Engineer: The target is a flavodoxin-like domain-containing protein.

Target sequence: MNAMKCLIAYCTRYGVTRETSNVIAETLKTNFDAEVDVLDLKEEKKRAKSIVPNDYDLVIVGSSIRIGRWTKEAKNFLKSNFENTRVAIFVSSGRCGQAIEDGDMSEYEKYEQKYIDKIAEKRDLKLFAKRGFGGRMERGGEVQSDTWNREHIVEWTQEVGKKLEKEISNA

Starting minibinder sequence: MIFFEELGSPEAREEYLRAFAAIFDSLEAVLARLRASGSSDRSRRRIRALEKALAEMRSLDSPESRAEFARRYAFFYIAFLRRQ

Computed backbone of the complex, before any changes:
Amino acid sequence: MNAMKCLIAYCTRYGVTRETSNVIAETLKTNFDAEVDVLDLKEEKKRAKSIVPNDYDLVIVGSSIRIGRWTKEAKNFLKSNFENTRVAIFVSSGRCGQAIEDGDMSEYEKYEQKYIDKIAEKRDLKLFAKRGFGGRMERGGEVQSDTWNREHIVEWTQEVGKKLEKEISNA
Amino acid sequence: MIFFEELGSPEAREEYLRAFAAIFDSLEAVLARLRASGSSDRSRRRIRALEKALAEMRSLDSPESRAEFARRYAFFYIAFLRRQ
């Protein structure tokens, strides 16, 4: 059995990054028959400490963005040793989501660089894949803005899975 | 759609060139509709963004540059167009 084995390690502030992580996991499982571990870095700190990245064919790290900042737990997880592990990064960002809805590619690239490329460079990570997804902001239980897009997440994950499957087959 | 493939494959190159053309035509259609009926701040933002995108796409005069554009940006414009 040579099923691809993936980890999705995320930290969320409002639950949106959890929703995104669940869509990624479901897509990998259903489309690629992948073994997928989903890890909430804030709520499962003991389990997070026991992770060995090299046990996985791909580690996907996800964070919400608030006031231009990553969650502490996801940022700290990127300090792990990924030397022989494929790493992908995604963020949940209303700025990225709005840029997509406006068709403003230069604005999207600005925030992708700010939220993903900068931290990847700081950690000396050569990313297998990356994406800035939309987000959702709630205030007092009322949705204030919502640029979350399930289809965007599914399509990105299908392309990530195809790339991973091809690389594993060629190895 | 093959967002992560290199341009070295003849099949990938042809797919990217088809995507470039389809994206160009679709963006022109959206721009025309926005200009005909759009008066909101959102419509004006989209008009500016599409004008910039189409100007860049028109400046690409070789198959190689067009395929590279699609390889880098098709995912973005497809995501935008699905919301139209």
């Amino acid at each position: 059995m040579n099923a691809m084995k993936c980890l999705i390690a995320y930290c969320t502030r409002y639950g949106v990054t959890r929703e995104t992580s669940n869509v990624i996991a479901e897509t990998l499982k259903t489309n690629f028959d992948a073994e997928v571990d989903v890890l909430d870095l804030k709520e499962e700190k003991k389990r997070a400490k026991s992770i060995v990245p090299n046990d996985y064919d791909l580690v996907i790290v996800g964070s919400s963005i608030r006031i231009g900042r990553w969650t502490k737990e996801a940022k700290n997880f990127l300090k792990s040793n990924f030397e022989n592990t494929r790493v992908a990064i995604f963020v949940s960002s209303g700025r990225c989501g709005q840029a997509i809805e406006d068709g403003d590619m230069s604005e999207y690239e600005k925030y992708e660089q700010k939220y993903i490329d900068k931290i990847a460079e700081k950690r000396d990570l050569k990313l297998f894949a990356k994406r800035g997804f939309g987000g959702r902001m709630e205030r007092g239980g009322e949705v204030q803005s919502d640029t979350w897009n399930r289809e965007h997440i599914v399509e990105w994950t299908q392309e990530v899975g195809k790339k991973l499957e091809k690389e594993i087959s060629n190895a | 759609m093959i967002f992560f493939e290199e341009l070295g494959s003849p099949e990938a190159r042809e797919e990217y060139l088809r995507a470039f053309a389809a994206i160009f035509d679709s963006l022109e259609a959206v721009l025309a509709r926005l200009r005909a009926s759009g008066s909101s701040d959102r419509s004006r933002r989209r008009i500016r963004a599409l004008e910039k995108a189409l100007a860049e796409m028109r400046s690409l005069d070789s198959p190689e540059s067009r395929a590279e554009f699609a390889r880098r940006y098709a995912f973005f414009y497809i995501a935008f167009l699905r919301r139209q």

Analyst: Every structure and every effect on binding described here is computed, not measured.

Engineer: What does E5D, in a binder loop, do?

Analyst: Predicted affinity rises, and this candidate becomes the running best. E5 forms a salt bridge with target K166, whereas the shorter aspartate only grazes target K163. Those contacts don't explain the gain.

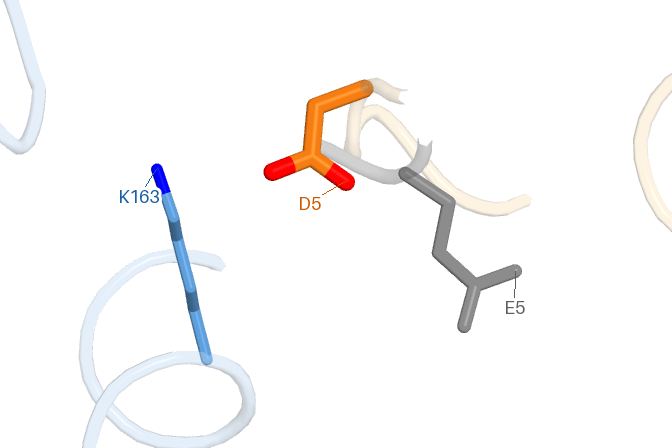
E5D beside target K163, with the old side chain gray, the new one orange and the target blue. Only one of the repeated predictions is pictured each time, with dashes for its possible hydrogen bonds; the text counts only contacts that most of the models share.

Engineer: What about reversing it with D5E, together with L50N in helix 2?

Analyst: The modelled interaction is about as strong as before, so D5 and L50 stay. Glutamate restores the bridge to target K166, while N50 gives up leucine's faint contact with target G103. With both changed, the effect of the reversal can't be separated out.

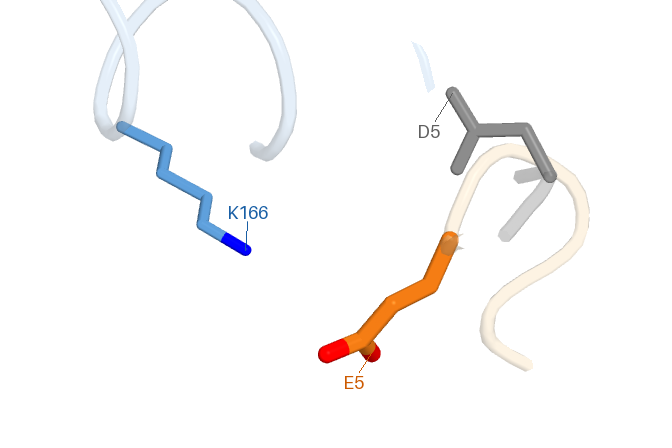
D5E with target K166.

Engineer: How do F4H in the loop and F76H in helix 3 fare?

Analyst: Predicted affinity falls sharply. Binder F76 nestles against target I100, G103, D104, M105 and Y108. Histidine keeps the last two and reaches target R131, but loses the rest. H4 also leaves target E159, and the binder shifts. A smaller, polar ring probably suits the largely nonpolar patch around F76 poorly, though either mutation could contribute.

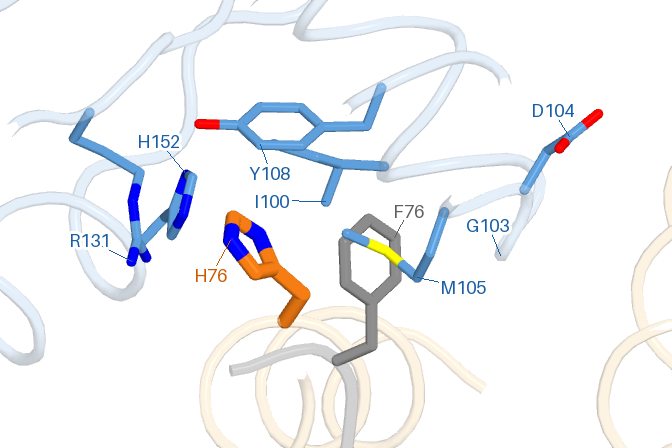
F76H among target I100, G103, D104, M105, Y108, R131 and H152.

Engineer: And F76I, with A49H in helix 2?

Analyst: The modelled interaction gets much weaker. I76 retains target G103, M105 and Y108 but loses I100 and D104. H49 rests against target D104 as alanine does, yet nearby binder R45 and R46 lose contacts in the target's E101–D102 stretch. Isoleucine's branched shape may fit badly, or histidine may crowd helix 2.

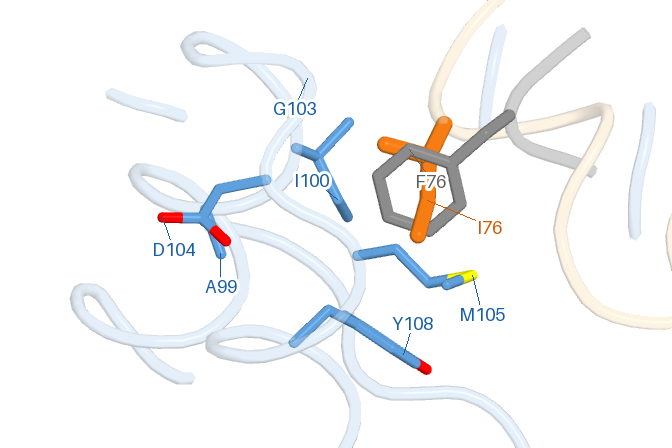
F76I with target A99, I100, G103, D104, M105 and Y108.

Engineer: Suppose helix 2 swaps charges, through K52E and E56K?

Analyst: Predicted affinity hardly moves, and neither is kept. Binder K52's salt bridge to target D104 and hydrogen bond to S106 disappear, as does E56's light touch on target M105. The binder shifts and its Y73 gains a hydrogen bond to target E109, which may help compensate.

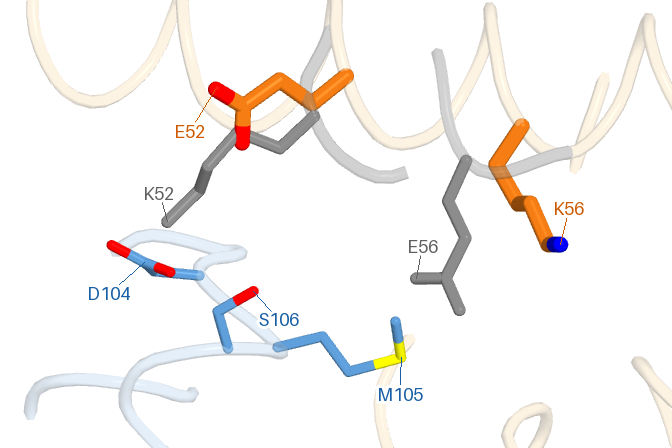
K52E and E56K near target D104, M105 and S106.

Engineer: What happens when E15R, in helix 1, accompanies F76H?

Analyst: There is a large fall in predicted affinity. Binder position 15 has no lasting contact with the target in either form, while H76 again loses target I100, G103 and D104. That points to the loss of phenylalanine as the likely cause.

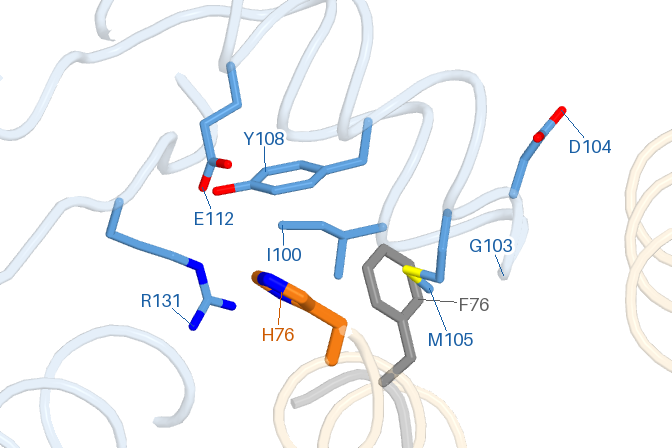
F76H alongside target I100, G103, D104, M105, Y108, E112 and R131.

Engineer: What of Y73G and A79Q, both in helix 3?

Analyst: The modelled interaction gets stronger, and both join E5D in the running best. Binder A79 already lies against target H152, with a backbone hydrogen bond. Glutamine stays there, bonding to H152's backbone, and adds hydrogen bonds to target R131 and E155. G73 keeps little of tyrosine's contact with target M105, and binder F75 trades target I100 for E155, W156 and E159. Glutamine's amide can both donate and accept hydrogen bonds, which plausibly suits this mixed-charge patch, but neither mutation is tested alone.

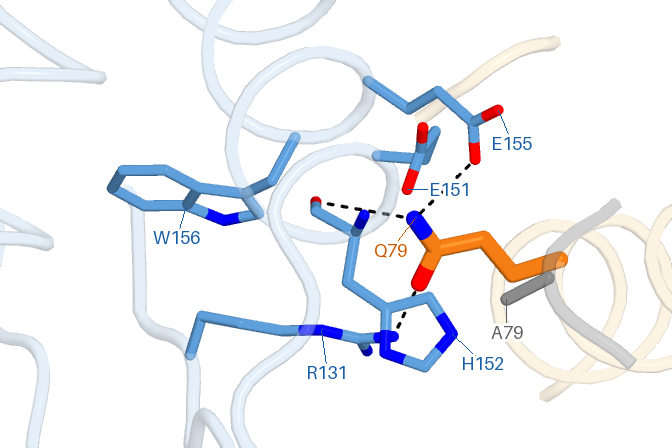
A79Q with target R131, E151, H152, E155 and W156.

Engineer: How about M1H at the binder's N-terminus, plus R83Y in helix 3?

Analyst: Predicted affinity stays level, so the running best stands. Binder R83 touches target H152 and forms a salt bridge with E155. Tyrosine instead leans on target E151 and E155 and hydrogen-bonds to the latter, perhaps an even exchange. Binder position 1 moves from the edge of target E159 to K162.

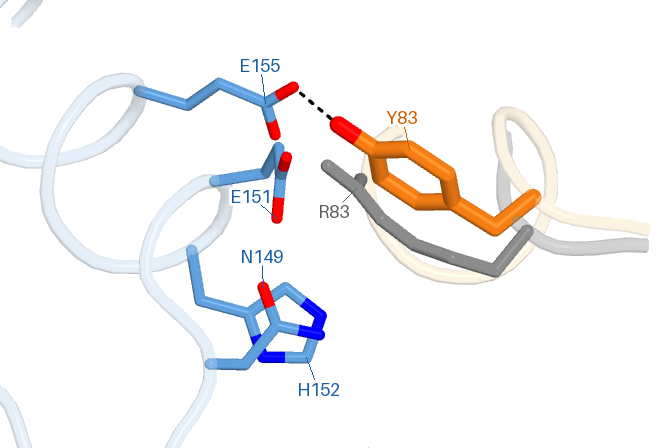
R83Y near target N149, E151, H152 and E155.

Engineer: And a candidate with M1S and F76L?

Analyst: Modelled binding is essentially unchanged, and the pair is set aside. S1, like methionine, just brushes target E159. L76 loses target A99 and D104 but holds I100, G103, M105 and Y108. An aromatic ring therefore seems optional here. Leucine branches farther from the backbone than isoleucine, which may help it reach I100.

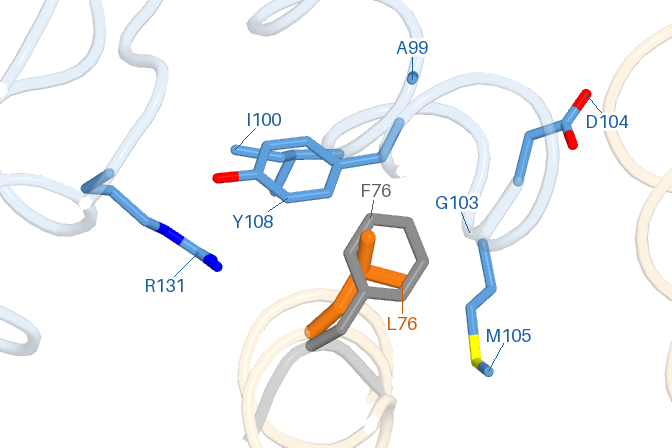
F76L among target A99, I100, G103, D104, M105, Y108 and R131.

Engineer: What does R83H do alone?

Analyst: It leaves predicted affinity about where it is, and R83 remains. Histidine replaces the salt bridge to target E155 with a hydrogen bond and contacts E151 instead of H152. The bridge appears replaceable.

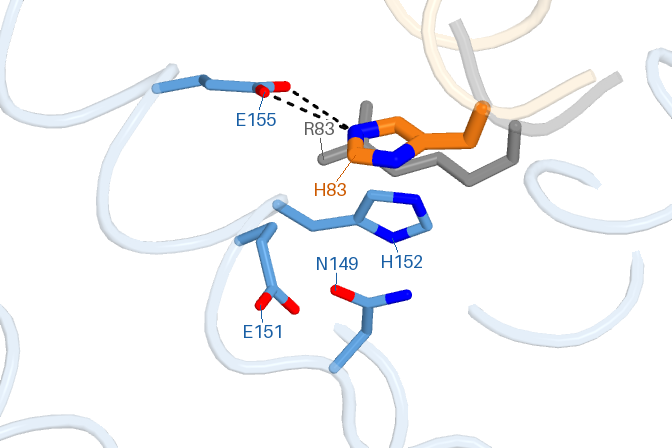
R83H with target N149, E151, H152 and E155.

Engineer: And M1S by itself?

Analyst: The modelled interaction holds steady, so M1 stays. Serine turns a glancing contact with target E159 into a hydrogen bond, but at a chain end, probably mobile and competing with water, that may be worth little.

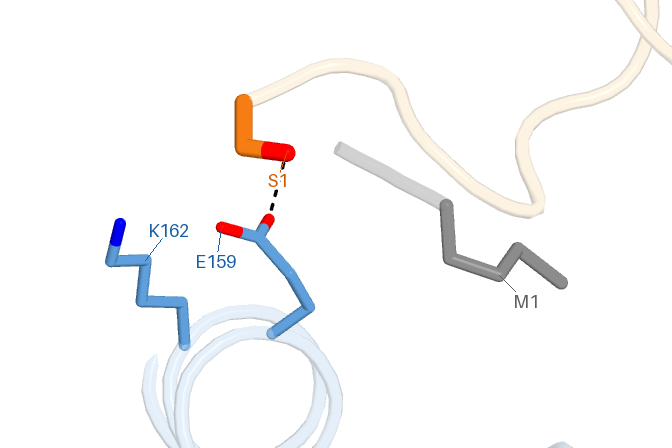
M1S beside target E159 and K162.

Engineer: What comes of F4H combined with R72E in helix 3?

Analyst: Predicted affinity falls. Binder R72 forms a salt bridge with target E109, whereas E72 only skims M105. Binder R82 also loses its packing against target E155. F4 has no stable contact in the running best and H4 scarcely reaches target K163, so the charge reversal near an acidic residue is the likelier cause.

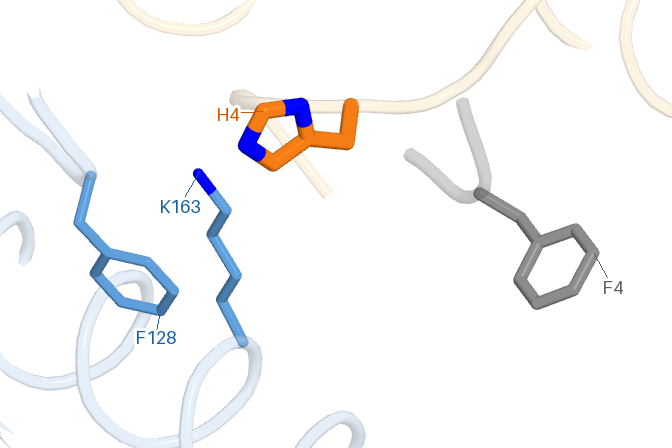
F4H near target F128 and K163.

Engineer: How does F80Q, also in helix 3, turn out?

Analyst: The modelled interaction gets weaker. Binder F80 lies across target E101, D102 and G103, while glutamine finds no steady partner. Binder R46 and Q79 also lose their hydrogen bonds to the target's backbone. Although this stretch is acidic, a broad ring seems to cover it better than a flexible amide.

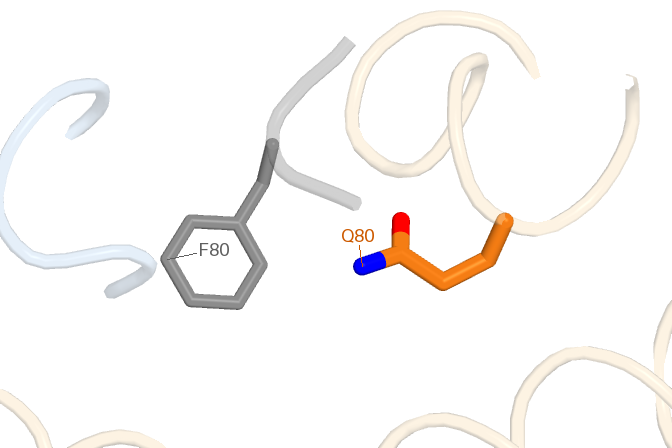
F80Q, with no target residue close enough to be drawn.

Engineer: What about R46K in helix 2, along with R83S?

Analyst: There is no real change in predicted affinity, and neither is adopted. K46 still meets target D102 but loses arginine's hydrogen bond to the E101 backbone. S83 lets go of target H152 and E155. Both that hydrogen bond and the contacts at binder position 83 look dispensable.

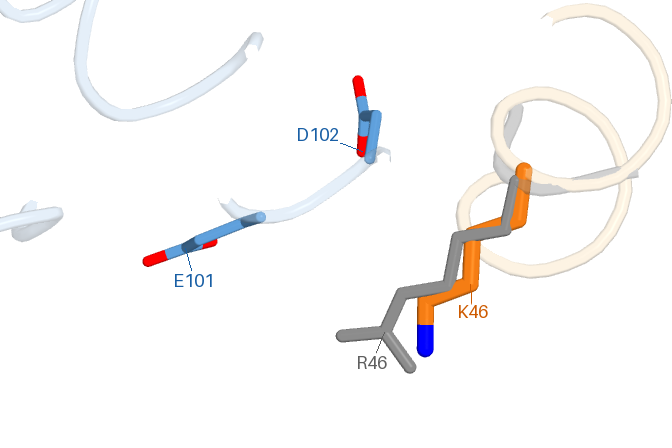
R46K with target E101 and D102.

Engineer: And A49L paired with F76H?

Analyst: Predicted affinity drops steeply. H76 loses target A99 and D104, though this time it keeps I100, G103, M105 and Y108 and hydrogen-bonds to the M105 backbone. Leucine at 76 is tolerated with the same neighbors, so burying a polar ring may be the problem. L49 remains against target D104 but could also contribute, since binder K52 loses its bridge there, and R45 and R46 lose packing against target D102.

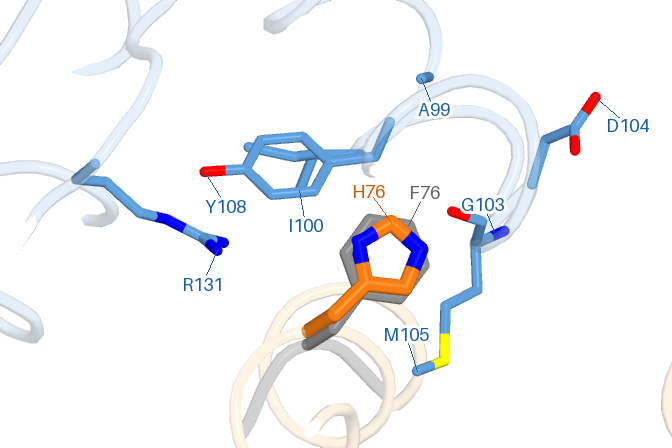
F76H with target A99, I100, G103, D104, M105, Y108 and R131.

Engineer: Which design is best overall?

Analyst: The one carrying E5D, Y73G and A79Q. Its predicted affinity is far above that of the start, and its interface is modelled with confidence.

Final sequence: MIFFDELGSPEAREEYLRAFAAIFDSLEAVLARLRASGSSDRSRRRIRALEKALAEMRSLDSPESRAEFARRGAFFYIQFLRRQ

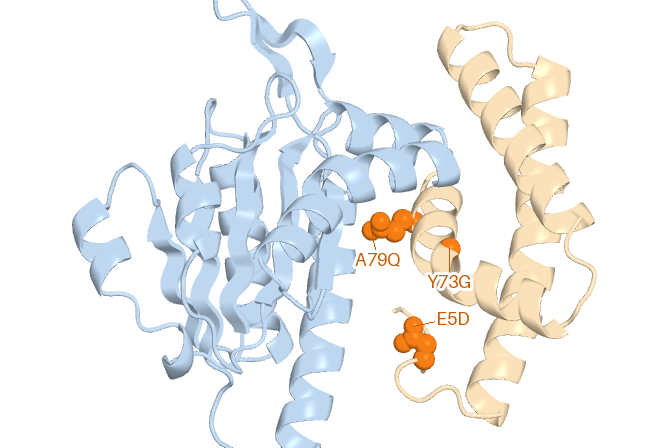
The final complex, with the target pale blue, the binder pale orange and the mutations E5D, Y73G and A79Q as orange spheres.

Engineer: So what does this target want from a binder?

Analyst: The predictions favor a hydrophobic center on binder helix 3. Position 76 suits phenylalanine or leucine against target I100, G103, M105 and Y108, and position 80 prefers phenylalanine to glutamine over target E101 to G103. Beside these, they favor Q79, bonding to target R131, H152 and E155, in combination with G73, and probably a positive residue at 72 facing target E109. Aspartate at binder position 5 is favored for unclear reasons.

Binder helix 2 offers R42, R45, R46 and K52 to the target's acidic E101, D102 and D104, although candidates changing 46 or 52 fare about the same. Binder positions 1 and 83 are also permissive, so a salt bridge or hydrogen bond alone doesn't establish importance.

The predictions argue most strongly against histidine at 76, and also against glutamine at 80. Isoleucine at 76, glutamate at 72, histidine at 4 and larger residues at 49 deserve caution, though each appears only alongside another mutation.